User: The target is an acyltransferase from Bacteroidales, possibly just one domain of it, and the binder is an antibody Fv.

Target: MVIQKQSLKTAVEGIFIGKDVWIGAQCSILKGAKINNGAVIGAQSLVNKEIPSYAVAFGTPAEVKSYRK

Starting binder: VH: EVQLLESGGGLVQPGGSLRLSCAASGFTFSSYHMAWVRQAPGKGLEWVSLLQRDGGRTYYADSVKGRFTISRDNSKNTLFLQMNRLRVEDTAVYFCVRSDGSDIGYFHLWGRGTLVTVSS VL: DIQMTQSPSTLSASVGDRVTMTCRASQTVFDLLAWYQQKPGKAPKLLIYQASKSASGIPSRFSGSGSGTEFTLTISSLQPDDVATYYCQQAFLTYTFGLGTKVEIK

Modelled complex:
């Protein structure tokens, strides 16, 4: 887990964040997001849906681009 | 032809203000994230600011936060950077950049740059 | 913040040589890394993103590899047109660039 508290300007209701999740700087995590174990979110991304375990995702909205090696 | 053309650079005293413009052509401007990246003379690159394609979210490097404002006017295909309370360390060539599609944070298209010199 | 250290600062090689340069991040950036080429007096040009994906129109002699904290840009056969400064950039914790590797023909 990356401690980027300023980057987690999120609505808490309806959000799930698993273990070993790495969230980049200045991301927006919206209601309905489910970020599964080991997922990585690149900087300035918007997450509004499920991100699979160990996925590397980014964009607005965030989409899976690769998986952790 | 796809291009970005910066303007508004010049010489300004410390504490002064300057507004940079970037005219975009040859692509659907509102569909892209836009950003500013600067390069001090003889130095490397520094990201300054990014404006997301929906026009809603803006981001700033810590070195400029509170002093610079990024904005866009989609009807005129123009990106802006308002620079206030300028410091000598803000001296650089400022590049307008486009970040394509869902690949935010990678800078695919660059303008030619415009020089800002902050000096007494 | 993430520090990006590039080495070597300057690299001299002959036309046709295989050239490698490295970029090291002070903490993991996973595969969220780009490489740019900048010729004197010109704007940078994106070469590689996500550590190993080629940008559109980039010659196949350019390749990237690595993940985590250590990354390599390789030019398989150096050409005169490749004389430039190369910058890496991470996209995990905002956007930080390295100080560059200047490539010269000797």
């Amino acid at each position: 887990m990356v401690i980027q508290k300023q980057s987690l300007k999120t609505a808490v209701e309806g959000i799930f964040i698993g273990k070993d999740v790495w969230i980049g700087a200045q991301c927006s995590i919206l209601k309905g997001a489910k970020i599964n174990n080991g997922a990585v979110i690149g900087a300035q991304s918007l997450v509004n849906k499920e991100i699979p375990s160990y996925a590397v995702a980014f964009g607005t909205p965030a989409e899976v681009k690769s998986y952790r090696k | 032809e796809v291009q970005l053309l910066e303007s508004g650079g010049g010489l300004v005293q410390p504490g002064g203000s300057l507004r940079l413009s970037c005219a975009a052509s040859g692509f659907t401007f509102s569909s892209y994230h836009m950003a500013w990246v600067r390069q001090a003379p003889g130095k490397g690159l520094e990201w300054v600011s990014l404006l997301q394609r929906d026009g809603g979210r803006t981001y700033y490097a810590d070195s400029v936060k509170g002093r610079f404002t990024i904005s866009r006017d989609n009807s005129k295909n123009t990106l802006f950077l308002q620079m206030n309370r300028l410091r000598v360390e803000d001296t650089a060539v400022y590049f307008c950049v486009r970040s394509d599609g869902s690949d935010i944070g990678y800078f695919h298209l660059w303008g030619r740059g415009t020089l800002v010199t902050v000096s007494s | 913040d993430i520090q990006m250290t590039q080495s070597p600062s300057t690299l001299s090689a002959s036309v046709g040589d295989r050239v490698t340069m490295t970029c090291r991040a002070s903490q993991t950036v996973f595969d969220l890394l780009a490489w740019y080429q900048q010729k004197p007096g010109k704007a940078p040009k994106l070469l590689i993103y996500q550590a190993s994906k080629s940008a559109s129109g980039i010659p196949s002699r350019f390749s990237g590899s690595g993940s985590g904290t250590e990354f390599t840009l390789t030019i398989s056969s150096l050409q005169p047109d490749d004389v430039a400064t190369y910058y890496c950039q991470q996209a995990f914790l905002t956007y930080t660039f390295g100080l560059g590797t200047k490539v010269e023909i000797k």

Where is the site?

Expert: It centers on the target's Trp22 to Ser28, Val40 to Leu46, Val56 to Pro61, and Lys65 to Arg68. Structures and binding outcomes alike come from computer prediction, not from experiments. Numbering is sequential along each chain. Binder residues are marked heavy or light, and the rest are the target's. Each variant is compared with the baseline, the best design so far.

User: Light Thr28 touches Trp22, light Phe92 lies against Trp22 to Gly24 and Val40, and light Tyr95 hydrogen-bonds to Gln44. Do light threonine 28 to asparagine, phenylalanine 92 to proline and tyrosine 95 to phenylalanine weaken or strengthen the grip?

Expert: They weaken the predicted grip greatly, leaving no reliable pose. Proline may disrupt light Phe92's backbone hydrogen bonds to Ala25 and Ala43, but the three effects are inseparable.

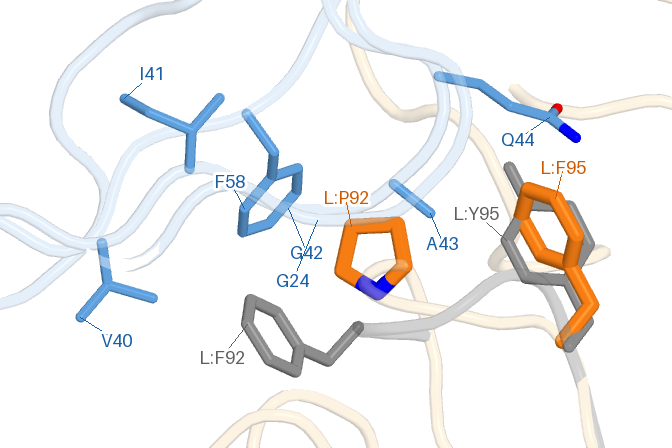
Light phenylalanine 92 to proline and tyrosine 95 to phenylalanine, overlaid on the earlier pose near Val40 and Gln44, with old side chains gray, new ones orange and target residues blue. These views use one predicted model apiece and draw its polar contacts as dashes; the text counts only contacts that most of the models share.

User: Heavy Asp103 salt-bridges Lys65, light Phe30 contacts Trp22, Val40 and Arg68, and light Leu32 meets Val56 and Phe58. Do heavy aspartate 103 to tryptophan, light phenylalanine 30 to tyrosine and light leucine 32 to valine hurt binding?

Expert: Yes, predicted binding suffers badly, and the pose is uncertain. Losing a charge pair while disturbing nonpolar packing could explain it.

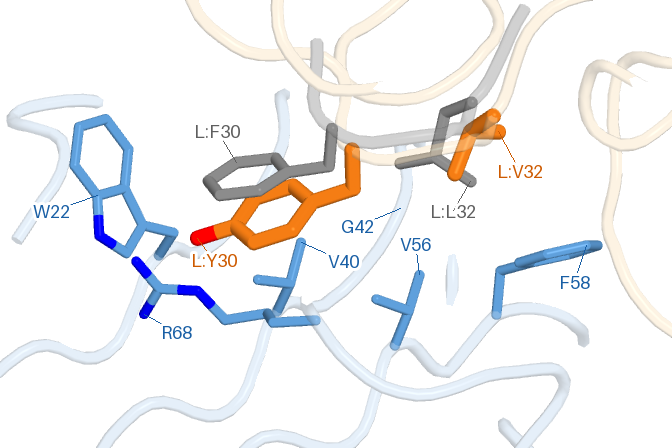
Light phenylalanine 30 to tyrosine and leucine 32 to valine, overlaid on the earlier pose near Trp22 and Phe58.

User: Heavy Tyr59 rests on Gln26 and Gln44. What is expected from heavy tyrosine 59 to alanine?

Expert: Probably unchanged binding, so the baseline stays. Alanine hardly reaches either glutamine and a few contacts elsewhere lapse, suggesting the ring contributes little.

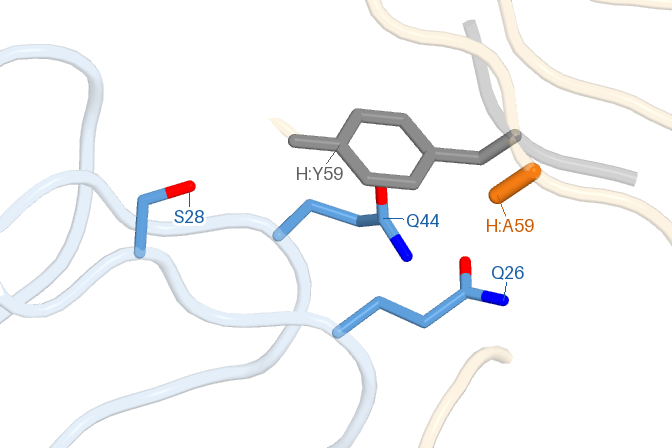
Heavy tyrosine 59 to alanine, beside Gln26 and Gln44.

User: Heavy Ser102 hydrogen-bonds to Lys65, and light Thr94 grazes Ala25, Gln26 and Ala43. After heavy serine 102 to tryptophan and light threonine 94 to valine, does the binder attach better?

Expert: No, it is predicted to attach less well. The tryptophan bonds to Lys65 through its backbone and the valine meets Gln26, while heavy Gln52 slips off Thr60. The added bulk may shift the loops.

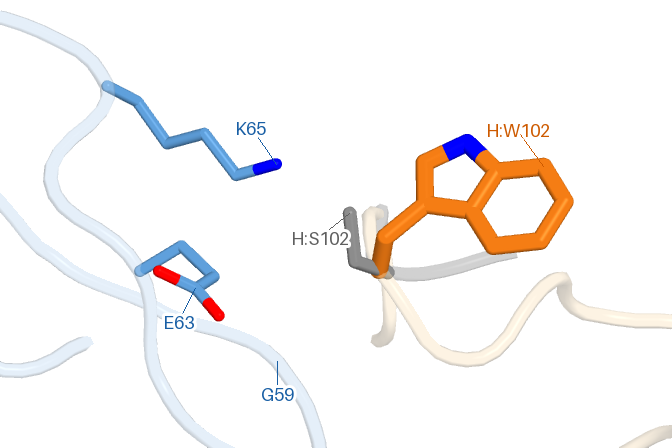
Heavy serine 102 to tryptophan, near Gly59 and Lys65.

User: Heavy Ile104 sits against Gln44 and Gly59, light Thr28 against Trp22, and light Gln50 against Phe58 and Lys65. Rate heavy isoleucine 104 to arginine, light threonine 28 to asparagine and light glutamine 50 to phenylalanine.

Expert: Very harmful, most likely, with no dependable pose. Burying arginine's charge is one possible cost.

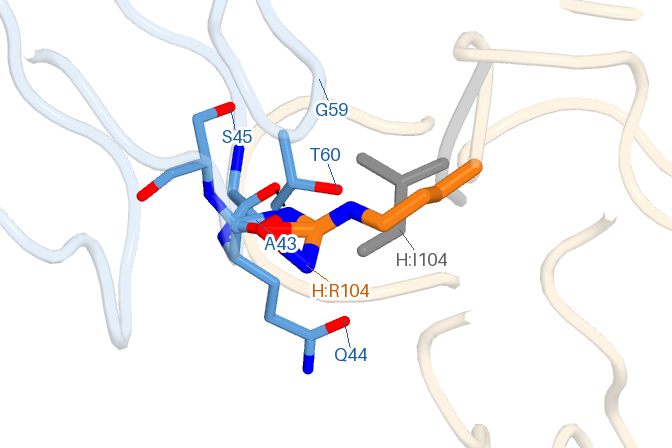
Heavy isoleucine 104 to arginine, near Gln44 and Gly59.

User: Light Phe30 spans Trp22, Val40 and Arg68. Up, down or flat: binding after light phenylalanine 30 to valine?

Expert: Sharply down in the prediction. This mutation alone leaves the pose unresolved, presumably because valine is too short to cover that patch.

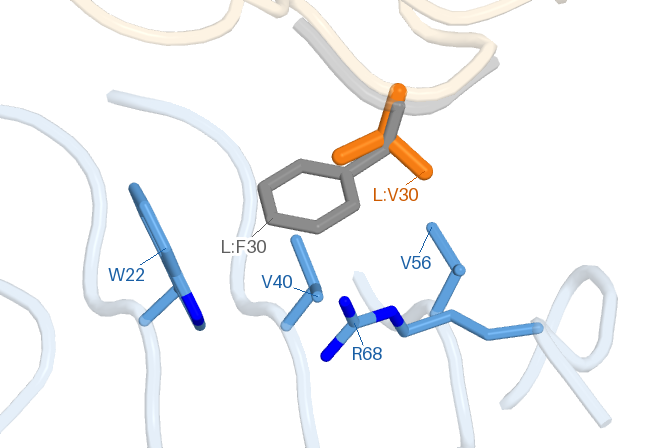
Light phenylalanine 30 to valine, near Trp22, Val40 and Arg68.

User: Heavy Gln52 touches Thr60 and bonds to Gln44's backbone, while light Leu93 lies on Gly24 and Ala25. Do heavy glutamine 52 to asparagine and light leucine 93 to aspartate weaken or strengthen the grip?

Expert: They strengthen the predicted grip, making a new baseline. The aspartate salt-bridges Lys5 and hydrogen-bonds to Ala25's backbone. The asparagine has no lasting contact, and the heavy chain loses some Thr60 contacts and its Lys65 salt bridge. The aspartate's polar bonds may outweigh that, though neither mutation appears alone.

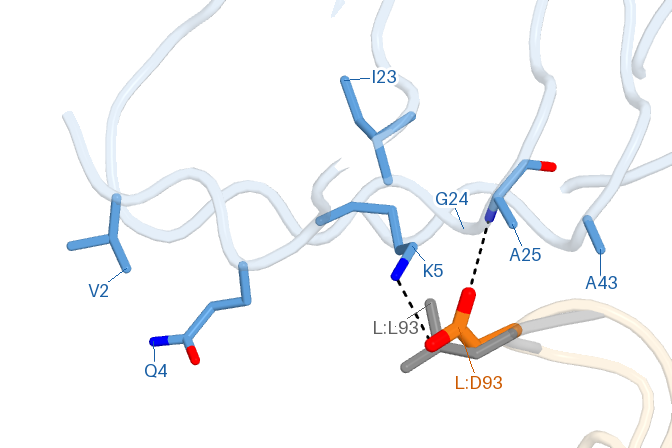
Light leucine 93 to aspartate, near Lys5 and Ala25.

User: Heavy Ser102's backbone now bonds to Lys65, and heavy Ile104 still meets Gln44 and Gly59. Do heavy serine 102 to tyrosine and isoleucine 104 to tyrosine hurt binding?

Expert: Yes, severely, by prediction. Heavy Tyr104 bonds to Thr60 and the Lys65 salt bridge returns, but heavy Tyr102 makes little contact and heavy Gly101 loses its backbone bond to Thr60. Two large rings may crowd this loop.

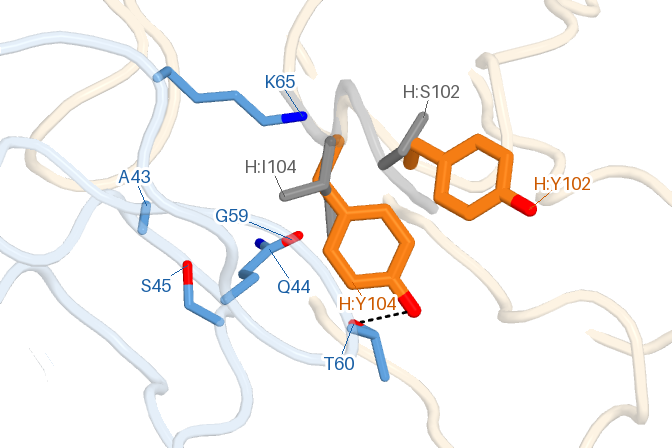
Heavy serine 102 to tyrosine and isoleucine 104 to tyrosine, near Gln44, Thr60 and Lys65.

User: Heavy Ser102 holds Lys65, heavy Tyr106 leans on Phe58, and light Phe92 covers Trp22 to Gly24 and Val40. What is expected from heavy serine 102 to threonine, heavy tyrosine 106 to aspartate and light phenylalanine 92 to isoleucine?

Expert: Probably much diminished binding, without a trustworthy pose. Stripping two rings from largely nonpolar surfaces is a plausible cause.

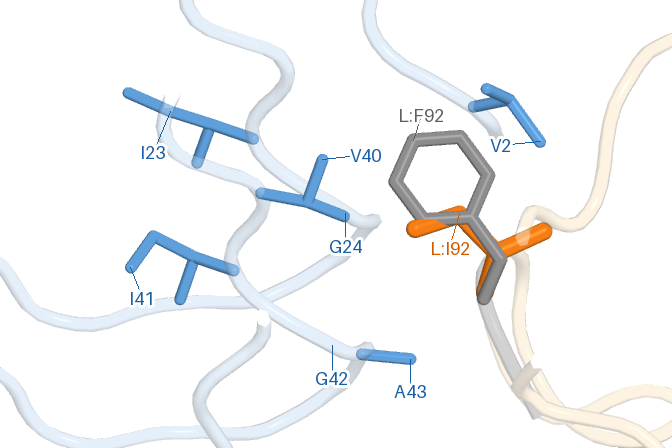
Light phenylalanine 92 to isoleucine, near Gly24 and Val40.

User: Heavy Ser102 bonds to Lys65, and light Ala91 pairs backbones with Ala43. After heavy serine 102 to aspartate and light alanine 91 to tyrosine, does it attach better?

Expert: No, modelled attachment is weaker. The tyrosine reaches Phe58, but light Gln50 leaves it. The aspartate only brushes Thr60, and the baseline's backbone bonds to Ala43 and Thr60 disappear. New bonds to Lys65 from neighboring residues apparently fail to compensate.

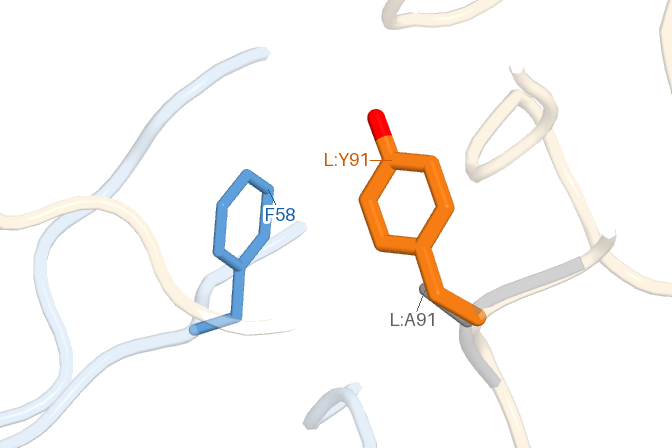
Light alanine 91 to tyrosine, beside Phe58.

User: Heavy Ser99 has no stable target contact. Rate heavy serine 99 to asparagine.

Expert: Beneficial, most likely, and it joins the baseline. Asparagine also stays off the target, but heavy Ile104 gains contact with Phe58, suggesting an indirect effect on loop shape.

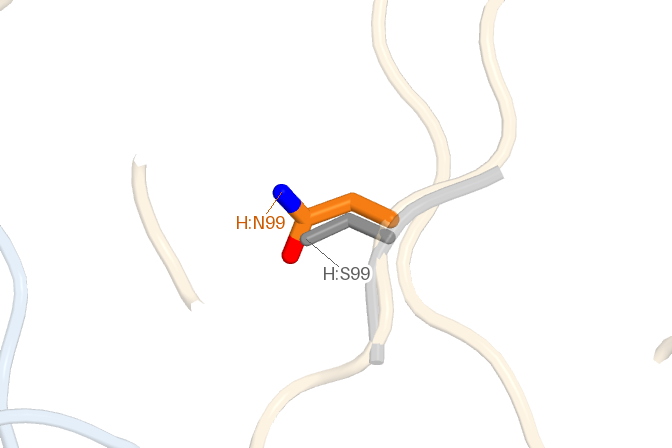
Heavy serine 99 to asparagine, with no target residue close enough to draw.

User: Heavy Ile104 now touches Gln44, Phe58 and Gly59. Up, down or flat after heavy isoleucine 104 to threonine?

Expert: Down, as computed. Threonine retains only Gln44, probably being too small and polar to fill the space by Phe58 and Gly59.

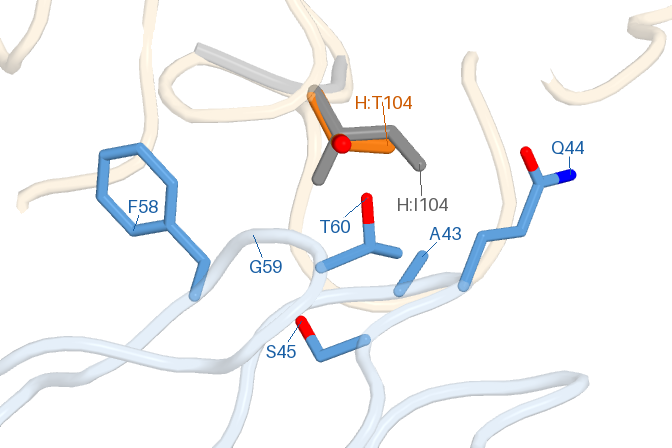
Heavy isoleucine 104 to threonine, near Gln44, Phe58 and Gly59.

User: Heavy Asp103 currently skims Phe58 and Lys65, light Leu32 contacts Val56 and Phe58, and light Asp93 bonds to Ala25's backbone. Do heavy aspartate 103 to tyrosine, light leucine 32 to serine and light aspartate 93 to threonine weaken or strengthen the grip?

Expert: They weaken the predicted grip drastically, and no clear pose emerges. Serine may suit the nonpolar patch poorly, though any of the three could be responsible.

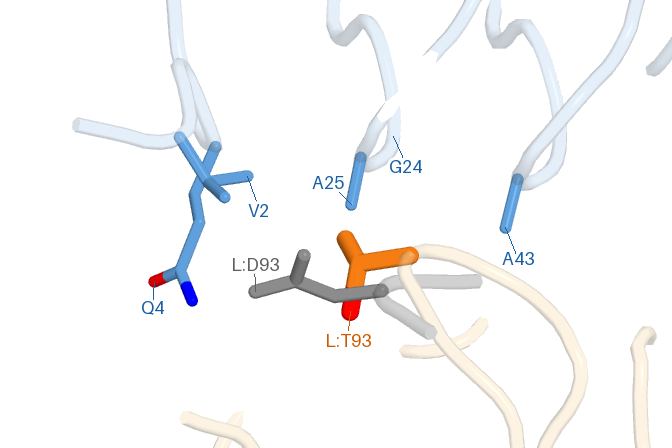
Light aspartate 93 to threonine, overlaid on the earlier pose near Gly24 and Ala25.

User: Heavy Leu50 grazes Gln44, heavy Tyr59 rests on Gln26 and Gln44, and light Phe30 covers Trp22, Val40 and Arg68. Do heavy leucine 50 to phenylalanine, heavy tyrosine 59 to aspartate and light phenylalanine 30 to methionine hurt binding?

Expert: Yes, greatly in the prediction, with no settled pose. Losing light Phe30 is a reasonable suspect, given the valine result.

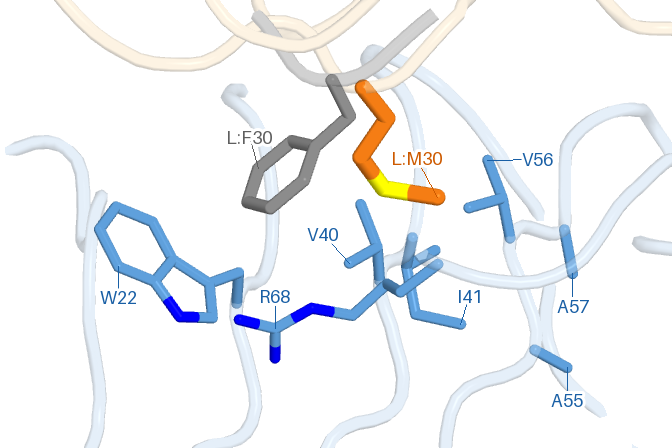
Light phenylalanine 30 to methionine, overlaid on the earlier pose near Trp22, Val40 and Arg68.

User: Heavy Arg57 hydrogen-bonds to Ser28, and light Asp31 to Ser66. What is expected from heavy arginine 57 to lysine and light aspartate 31 to lysine?

Expert: Probably far weaker binding. Heavy Lys57 keeps its bond, but light Lys31 loses the one to Ser66, and heavy Ile104 leaves Phe58. Positive charge near Lys65 and Arg68 may be repelled.

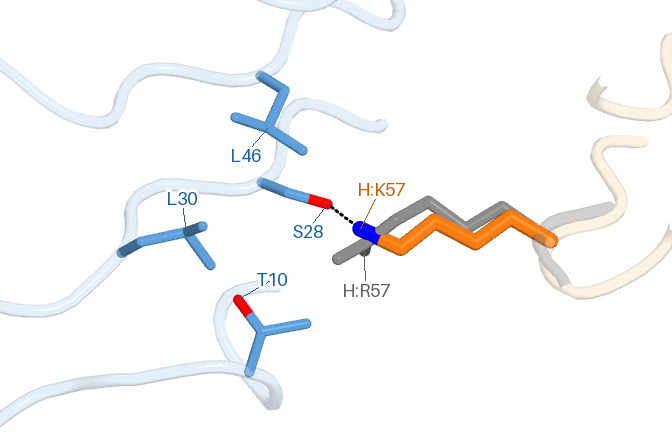
Heavy arginine 57 to lysine, near Ser28.

User: Heavy His33 bonds to Thr60, light Ala91 to Ala43's backbone, and light Tyr95 to Gln44. After heavy histidine 33 to asparagine, light alanine 91 to phenylalanine and light tyrosine 95 to threonine, does it attach better?

Expert: Yes, it is predicted to attach better, and all three enter the baseline. The asparagine keeps the Thr60 bond, the phenylalanine trades Ala43 for Phe58, and the threonine loses touch. Heavy Ile104 leaves Phe58, heavy Leu50 meets Gln44, and heavy Arg53 and Ser102 bond to Thr60's backbone. Since a ring at light 91 also appears in a weaker variant, the benefit may depend on the combination.

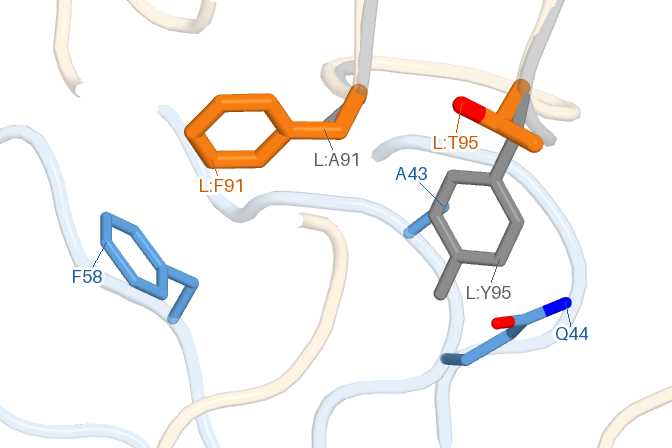
Light alanine 91 to phenylalanine and tyrosine 95 to threonine, near Ala43, Gln44 and Phe58.

User: Heavy Asn33 and Ser102 bond to Thr60, and light Phe91 lies on Phe58. Rate heavy asparagine 33 to leucine, heavy serine 102 to threonine and light phenylalanine 91 to methionine.

Expert: Very harmful, most likely. Methionine keeps Phe58 and restores the Ala43 bond, but leucine scarcely reaches Thr60, and threonine's backbone switches to Lys65. Losing those Thr60 bonds may be the main cost.

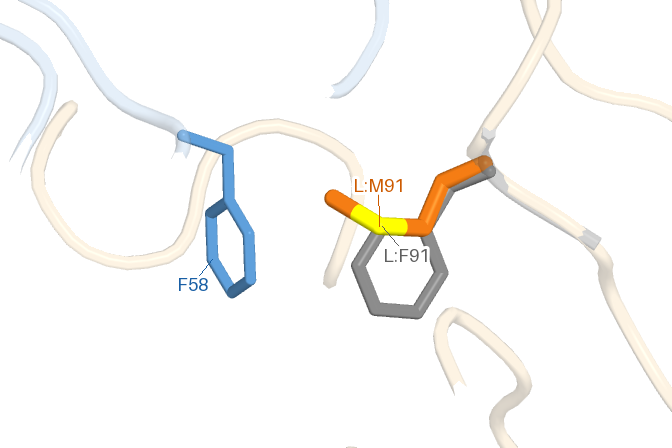
Light phenylalanine 91 to methionine, beside Phe58.

User: Which design is best overall?

Expert: The one with heavy Asn33, Asn52 and Asn99 and light Phe91, Asp93 and Thr95. It has a confidently modelled interface and is predicted to bind far better than the start.

Final binder: VH: EVQLLESGGGLVQPGGSLRLSCAASGFTFSSYNMAWVRQAPGKGLEWVSLLNRDGGRTYYADSVKGRFTISRDNSKNTLFLQMNRLRVEDTAVYFCVRNDGSDIGYFHLWGRGTLVTVSS VL: DIQMTQSPSTLSASVGDRVTMTCRASQTVFDLLAWYQQKPGKAPKLLIYQASKSASGIPSRFSGSGSGTEFTLTISSLQPDDVATYYCQQFFDTTTFGLGTKVEIK

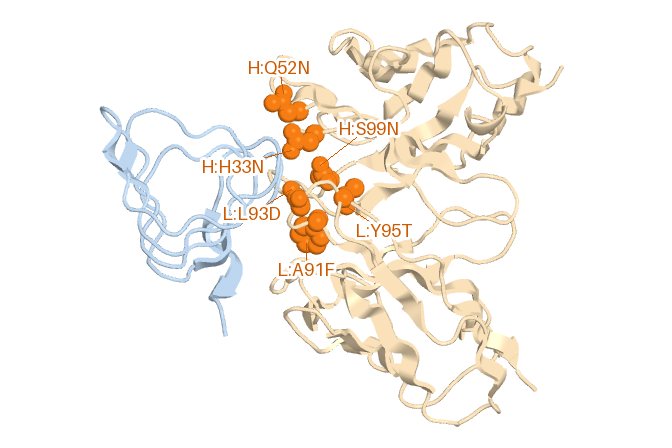
The final complex, with the target pale blue, the binder pale orange and changed side chains as orange spheres.

User: What does this target want from a binder?

Expert: The predictions favor nonpolar packing bordered by hydrogen bonds. The clearest preferences, from single mutations, are light Phe30 over Trp22, Val40 and Arg68, heavy Ile104 by Gln44 and Gly59, and heavy Asn99 behind the interface. Heavy Tyr59's ring seems dispensable.

Grouped mutations give weaker support for light Phe92 by Trp22 and Val40, and for light Leu32, light Phe91 and heavy Tyr106 around Phe58. They also favor polar partners: heavy Asn33 and Ser102 for Thr60, heavy Asp103 for Lys65, light Asp31 for Ser66, and light Asp93 for Ala25, whose Lys5 salt bridge does not persist.

The predictions disfavor shrinking light Phe30 or heavy Ile104 and, more tentatively, bulky rings at heavy 102 to 104 or positive charge at light 31.